Scientist: The target is a lipoyl-binding domain-containing protein from Chloroflexota, possibly just one domain of it. Where does our nanobody sit?

Colleague: On a patch of strands and loops with both charged and nonpolar side chains. The structures and binding effects we discuss may be plausible, but all are computed, not measured.

Scientist: The target sequence is: MIISPMPGVIMDIAVKPGDKVEVKQPICALEAMKMKNIIRSNREGVVASVEVSDGQRVPYGAVIIRFA

The starting nanobody, numbered sequentially along its chain, is: QVQLVESGGGLVQAGDSLRLSCAASGRTDSLKAMAWFRQAPGKEREFVAAINLSIEATYYADSVRGRFTISKDNAKNTVNLRMNSLKSEDTAIYYCAASSRFSVSLYDKLEGYNYWGQGTQVTVSS

Backbone model:
Amino acid sequence: MIISPMPGVIMDIAVKPGDKVEVKQPICALEAMKMKNIIRSNREGVVASVEVSDGQRVPYGAVIIRFA
Amino acid sequence: QVQLVESGGGLVQAGDSLRLSCAASGRTDSLKAMAWFRQAPGKEREFVAAINLSIEATYYADSVRGRFTISKDNAKNTVNLRMNSLKSEDTAIYYCAASSRFSVSLYDKLEGYNYWGQGTQVTVSS
Repeated sequence: MIISPMPGVIMDIAVKPGDKVEVKQPICALEAMKMKNIIRSNREGVVASVEVSDGQRVPYGAVIIRFA
Repeated sequence: QVQLVESGGGLVQAGDSLRLSCAASGRTDSLKAMAWFRQAPGKEREFVAAINLSIEATYYADSVRGRFTISKDNAKNTVNLRMNSLKSEDTAIYYCAASSRFSVSLYDKLEGYNYWGQGTQVTVSS
């Protein structure tokens, strides 16, 4: 799974269930401390679920996506 | 209010590479997505590749994954399609498409796009 590395607001979700993702592929953006951080996959896989929504505030360690 | 102009099409041999460009003009600051579709003779227009312009996420049809690369040139409002290892089945008219919205459910669908170019012919001979 891909988790949030810090508290922030989710934006620009770029994957859906069934998508193939590759290493370094953008998954979403996370706004923290007025900076937009691009969250990238660290592995290949097929997305099983997206656990967050655009505009959602998340804590450190929140699950963003789960792989099949 | 957005015009798209494709360029770079032509006649090439199987195994060759080709680079297509799509230049956007007009109200381009509102664009969120751009894509390439293609239509072979007697077939329906099909998805090739797309890019989310906000975070530069890229998407590919399975038939071109690993051979084609979509990229954005920020300085020129231009999206490119580099096509490597071309095959005769890649022969088609290639269309650039754009939208003011990016949709994760529609990026590979015709209805996800509201601006279209006139197309550029790519012909791959064996």

Each mutant is compared with the best design so far, the parent sequence. What does V104D in CDR3 do?

Colleague: V104 packs against target V15 and K16, and its backbone hydrogen-bonds to K16. Predicted affinity is lower with aspartate, and no reliable pose emerges. Losing nonpolar packing and placing an acid near target D19 may both hurt.

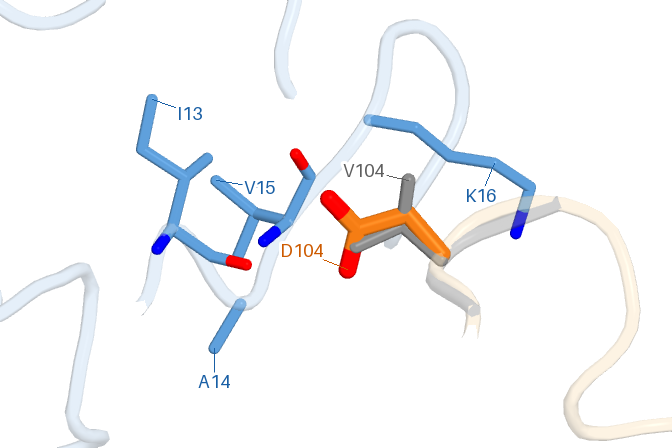
V104D overlaid on the parent's pose near target V15 and K16, with the old side chain gray, the new one orange and target residues blue. Each close-up shows one of several predicted models, with close polar atoms joined by dashes; a bond that most other predictions lack is treated as absent in the text.

Scientist: And A57Y, in CDR2?

Colleague: A57 rests against target P26. The mutant underperforms in silico and its placement is uncertain, perhaps because the ring lacks room.

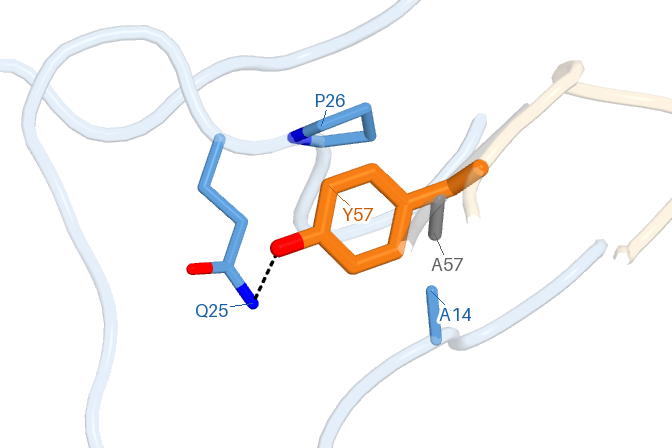
A57Y beside target A14, Q25 and P26.

Scientist: What about Y107W, in CDR3?

Colleague: Y107 hydrogen-bonds to target K16 and D19. Predicted binding is stronger, so W107 enters the parent sequence. Tryptophan only grazes those residues, and the contacts don't explain the gain.

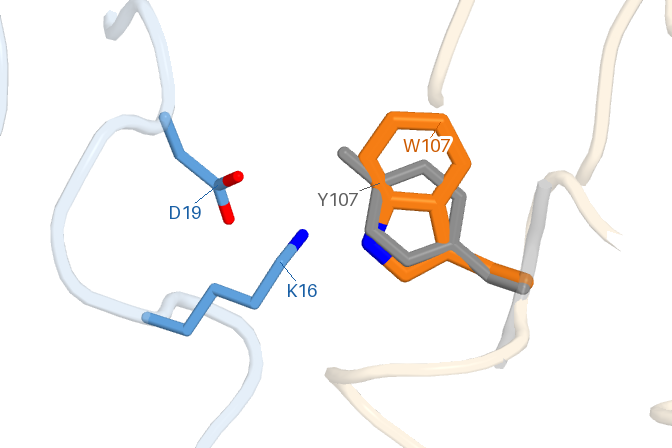
Y107W beside target K16 and D19.

Scientist: How does S54Y fare in CDR2?

Colleague: In this parent, S54 just brushes target D12 and K36. Tyrosine gives lower predicted affinity and no dependable pose. The surrounding residues may not accommodate its ring.

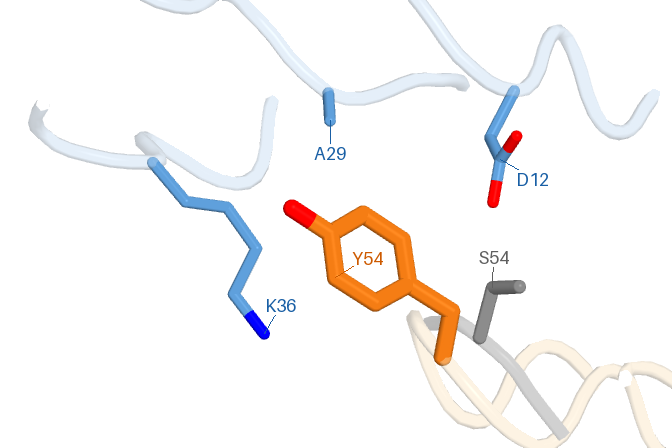
S54Y near target D12, A29 and K36.

Scientist: And its neighbor, with I55L?

Colleague: I55 packs against target D12, P26, C28 and I38. The mutant underperforms in silico. Leucine touches the same residues, so the contacts offer no clear reason.

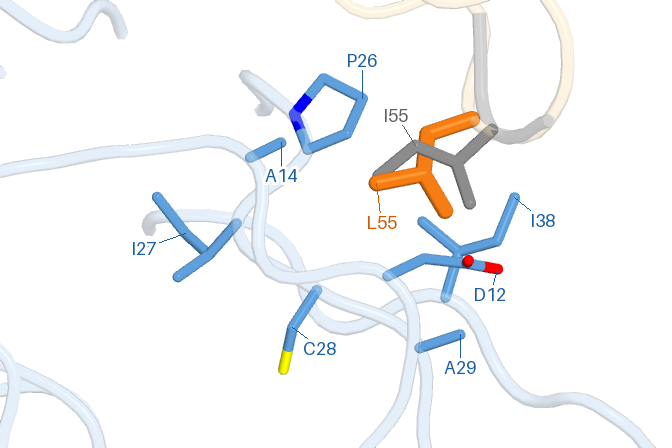
I55L among target D12, P26, C28 and I38.

Scientist: What happens with A57R?

Colleague: This replaces the methyl group resting on target P26. Predicted binding is much weaker, with no convincing pose. Like tyrosine, arginine may be too large here.

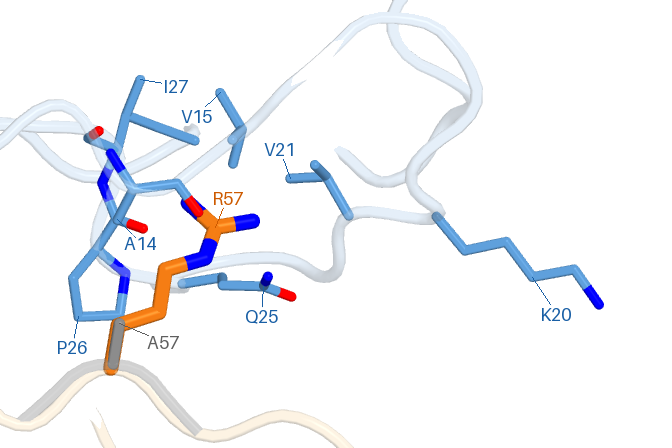
A57R overlaid on the parent's pose near target Q25 and P26.

Scientist: What about N52H+S54Y+V104R?

Colleague: N52 grazes target A14, S54 brushes D12 and K36, and V104 packs on A14 and K16, keeping its backbone bond. Predicted affinity is much higher, and all three substitutions carry forward.

H52 packs against target D12 and hydrogen-bonds to it. Y54 lies on target K36 and I38, hydrogen-bonding to the K36 backbone. R104 packs along target A14, V15 and K16 and forms a salt bridge with D19, despite K16's nearby positive charge.

Elsewhere in the binder, K32 of CDR1 gains packing and a salt bridge with target D12, I55 trades D12 for A29, and Y59 loses its hydrogen bond to the A14 backbone. Engaging both aspartates plausibly helps, but no single substitution can take the credit. Since S54Y alone was unfavorable, its effect appears to depend on its partners.

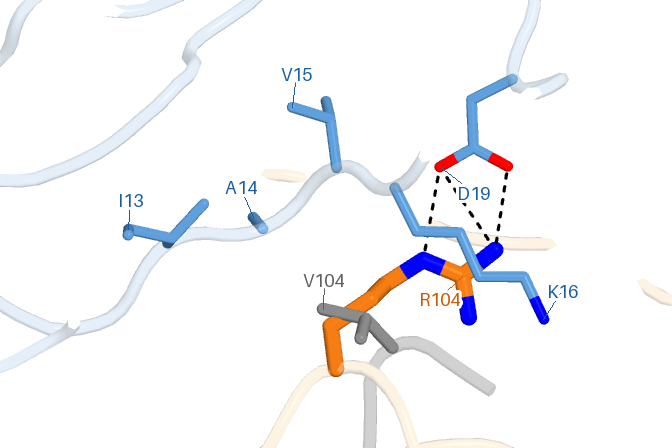
V104R beside target A14, V15, K16 and D19.

Scientist: And Y54R+S100E+R104K?

Colleague: Y54 holds target K36 and I38, R104 lies along A14 to K16 and pairs with D19, and S100 in CDR3 has no stable contact. The mutant underperforms badly in silico.

R54 pairs with target D12 but brings positive charge near K36, while binder K32 loses D12 and H52 loses its hydrogen bond there. K104 packs on target I13, A14 and K16 without bridging to D19, and E100 makes no lasting contact. Binder I55 and Y59 regain their earlier contacts. The lost aspartate interactions may matter, though the substitutions can't be separated.

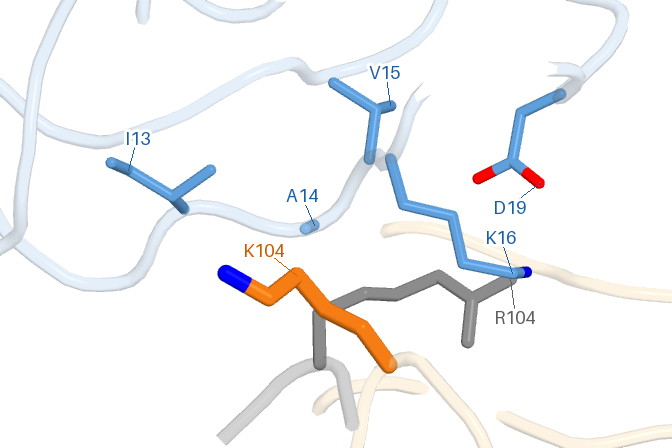
R104K near target I13, A14, K16 and D19.

Scientist: What does I55N do?

Colleague: I55 now sits against target P26, C28, A29 and I38. Predicted affinity is far lower, and the pose becomes unreliable. A polar amide probably suits this nonpolar patch poorly.

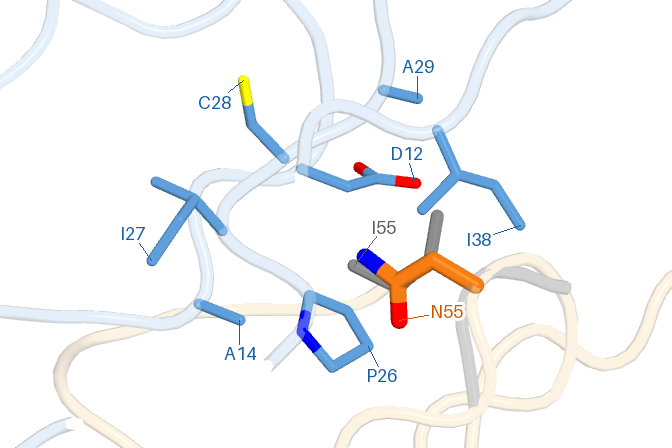
I55N overlaid on the parent's pose near target P26, C28, A29 and I38.

Scientist: How about Y54T+A57S+F102H?

Colleague: Y54 contacts target K36 and I38, A57 touches P26, and F102 in CDR3 packs on D12 and A14. Predicted binding is much weaker, without a trustworthy pose. The changes reduce nonpolar surface at several contact points, but any of them could be responsible.

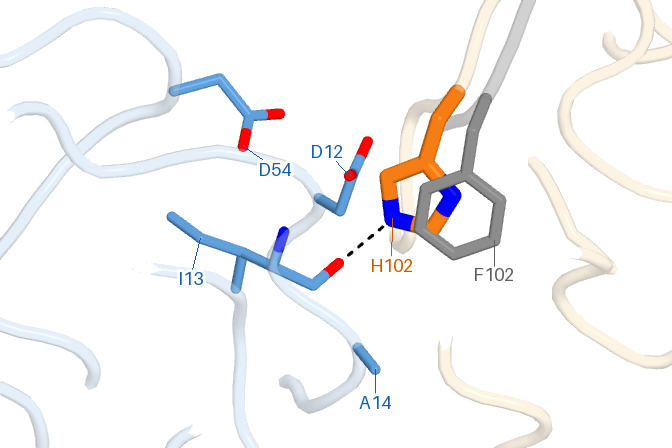
F102H near target D12, I13 and A14.

Scientist: And Y59N, in CDR2?

Colleague: Y59 has no persistent target contact in this parent. The mutant outperforms it in silico, so N59 is kept. Asparagine has none either, leaving the gain unexplained by contacts.

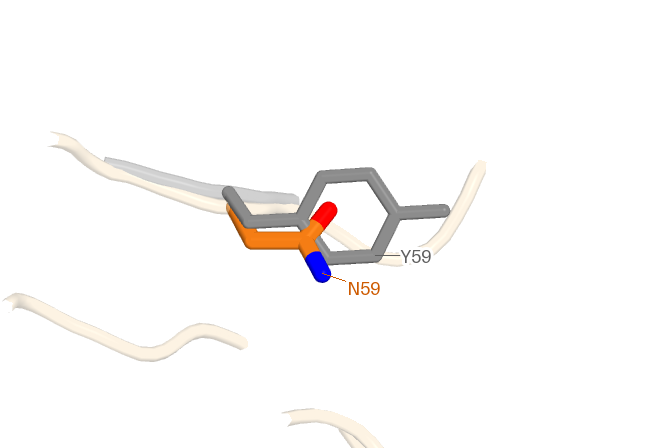
Y59N, with no target residue close enough to be drawn.

Scientist: What about Y54S?

Colleague: Y54 packs on target K36 and hydrogen-bonds to its backbone. With serine, predicted affinity is much lower. S54 hydrogen-bonds to K36 but doesn't pack on it, and binder K32 and I55 lose packing on target D12 and A29, respectively. In this background, the ring seems to support neighboring contacts too.

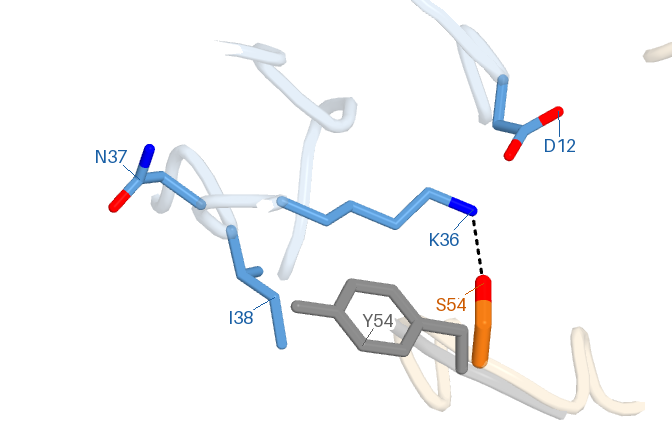
Y54S near target D12, K36 and I38.

Scientist: And Y54L?

Colleague: Again the ring and its bond to target K36 are replaced. Predicted binding is weaker, though less so than with serine. Leucine keeps the K36 packing but lacks the hydrogen bond, and binder K32 loses packing on target D12. Bulk apparently supplies part of what tyrosine offers.

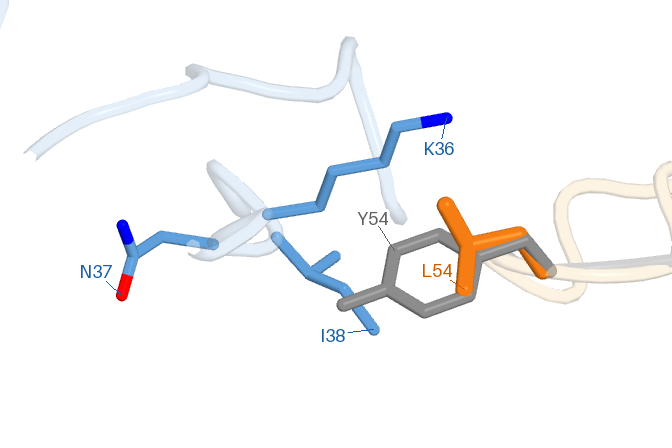
Y54L beside target K36, N37 and I38.

Scientist: What happens with R104G?

Colleague: R104 spans target A14, V15 and K16 and bridges to D19. The mutant underperforms by a wide margin in silico. Glycine only skims target I13. Binder A57 loses P26, while K32 loses packing on D12 and nears the like-charged K36. Removing the side chain seems to unsettle the wider interface.

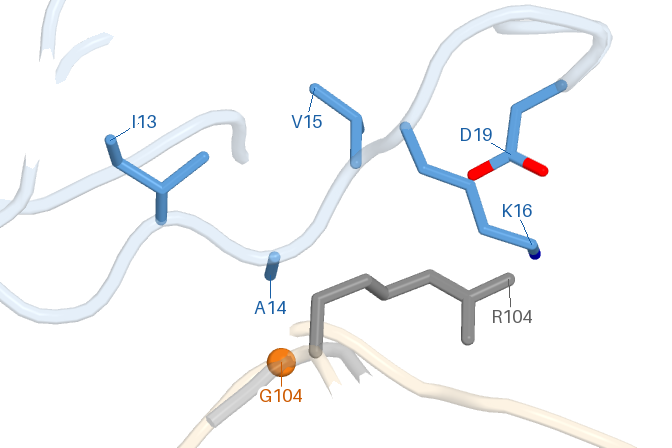
R104G near target I13, K16 and D19.

Scientist: What does I55L do in the current parent sequence?

Colleague: Here I55 packs on target P26, C28, A29 and I38. Predicted affinity is higher, and L55 is retained. Leucine touches the same residues. Earlier this substitution was unfavorable, when the position contacted D12 instead of A29, so the altered surroundings may suit leucine's branching better.

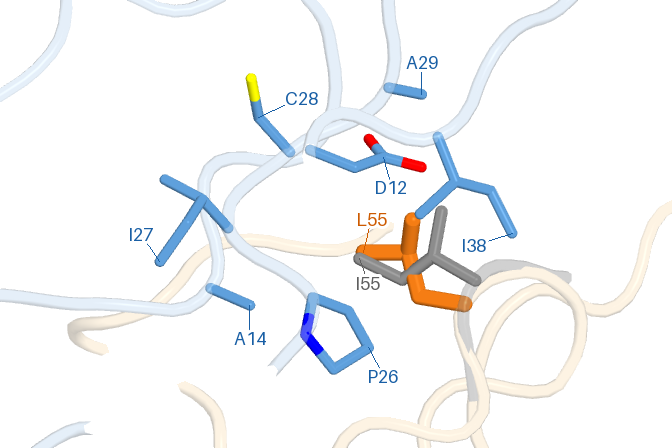
I55L among target P26, C28, A29 and I38.

Scientist: And Y54R+A57S+Y113D?

Colleague: Y54 now packs on target A29, K36 and I38, keeping its bond to the K36 backbone. A57 touches target P26, and Y113 in CDR3 has no steady contact. Predicted binding is far weaker, and no pose is well supported. Replacing the ring with a positive charge beside K36 could contribute, but the effects aren't isolated.

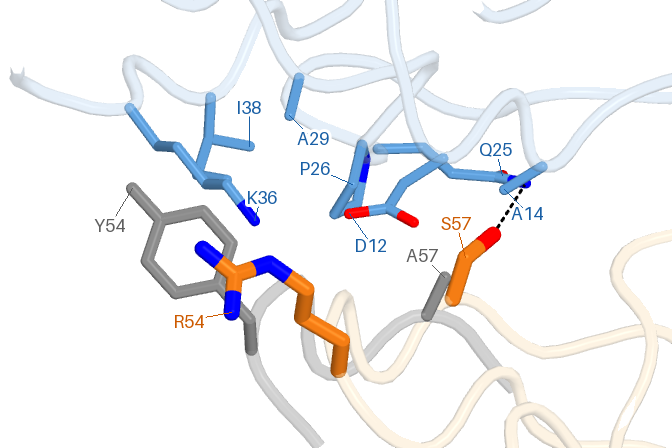
Y54R and A57S near target D12, P26, K36 and I38.

Scientist: What about R104Y?

Colleague: R104 still packs on target A14, V15 and K16 and pairs with D19. The mutant underperforms markedly in silico. Tyrosine keeps that packing and hydrogen-bonds to K16 and D19, which suggests that neutral hydrogen bonds can't replace the salt bridge.

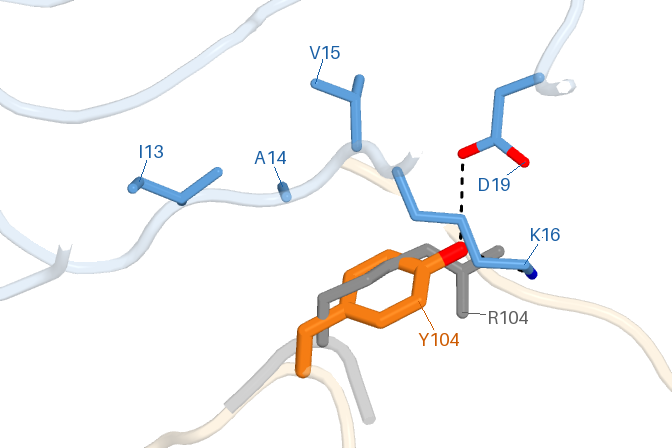
R104Y beside target A14, V15, K16 and D19.

Scientist: Which design is best overall?

Colleague: The one carrying N52H+S54Y+I55L+Y59N+V104R+Y107W. Its predicted binding is much stronger than the starting nanobody's, and its interface is modelled with confidence.

Its sequence is: QVQLVESGGGLVQAGDSLRLSCAASGRTDSLKAMAWFRQAPGKEREFVAAIHLYLEATNYADSVRGRFTISKDNAKNTVNLRMNSLKSEDTAIYYCAASSRFSRSLWDKLEGYNYWGQGTQVTVSS

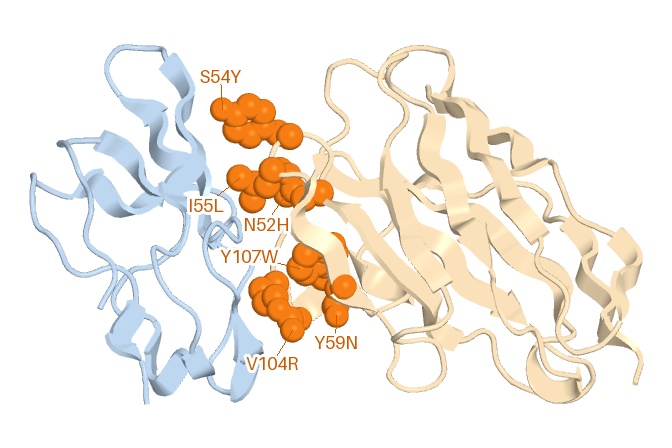
The final complex, with the target pale blue, the binder pale orange and side chains that differ from the start as orange spheres.

Scientist: So what does this target want from a binder?

Colleague: The predictions favor partners for both target aspartates: binder K32 and H52 at D12, and arginine at binder position 104, lying along A14 to K16 to reach D19. Position 55 needs a branched nonpolar side chain for the target's P26, C28, A29 and I38 patch, with leucine preferred in the final background. Tyrosine at 54 supplies packing and a bond to the target's K36 backbone, though it is favored only alongside the changes at 52 and 104. Binder A57 fits against target P26, while F102 and W107 cover A14. N59 is favored without evident contact.

The predictions argue against bulk at binder position 57, a polar amide at 55, a smaller side chain at 54 once H52 and R104 are present, and aspartate, glycine or tyrosine at 104.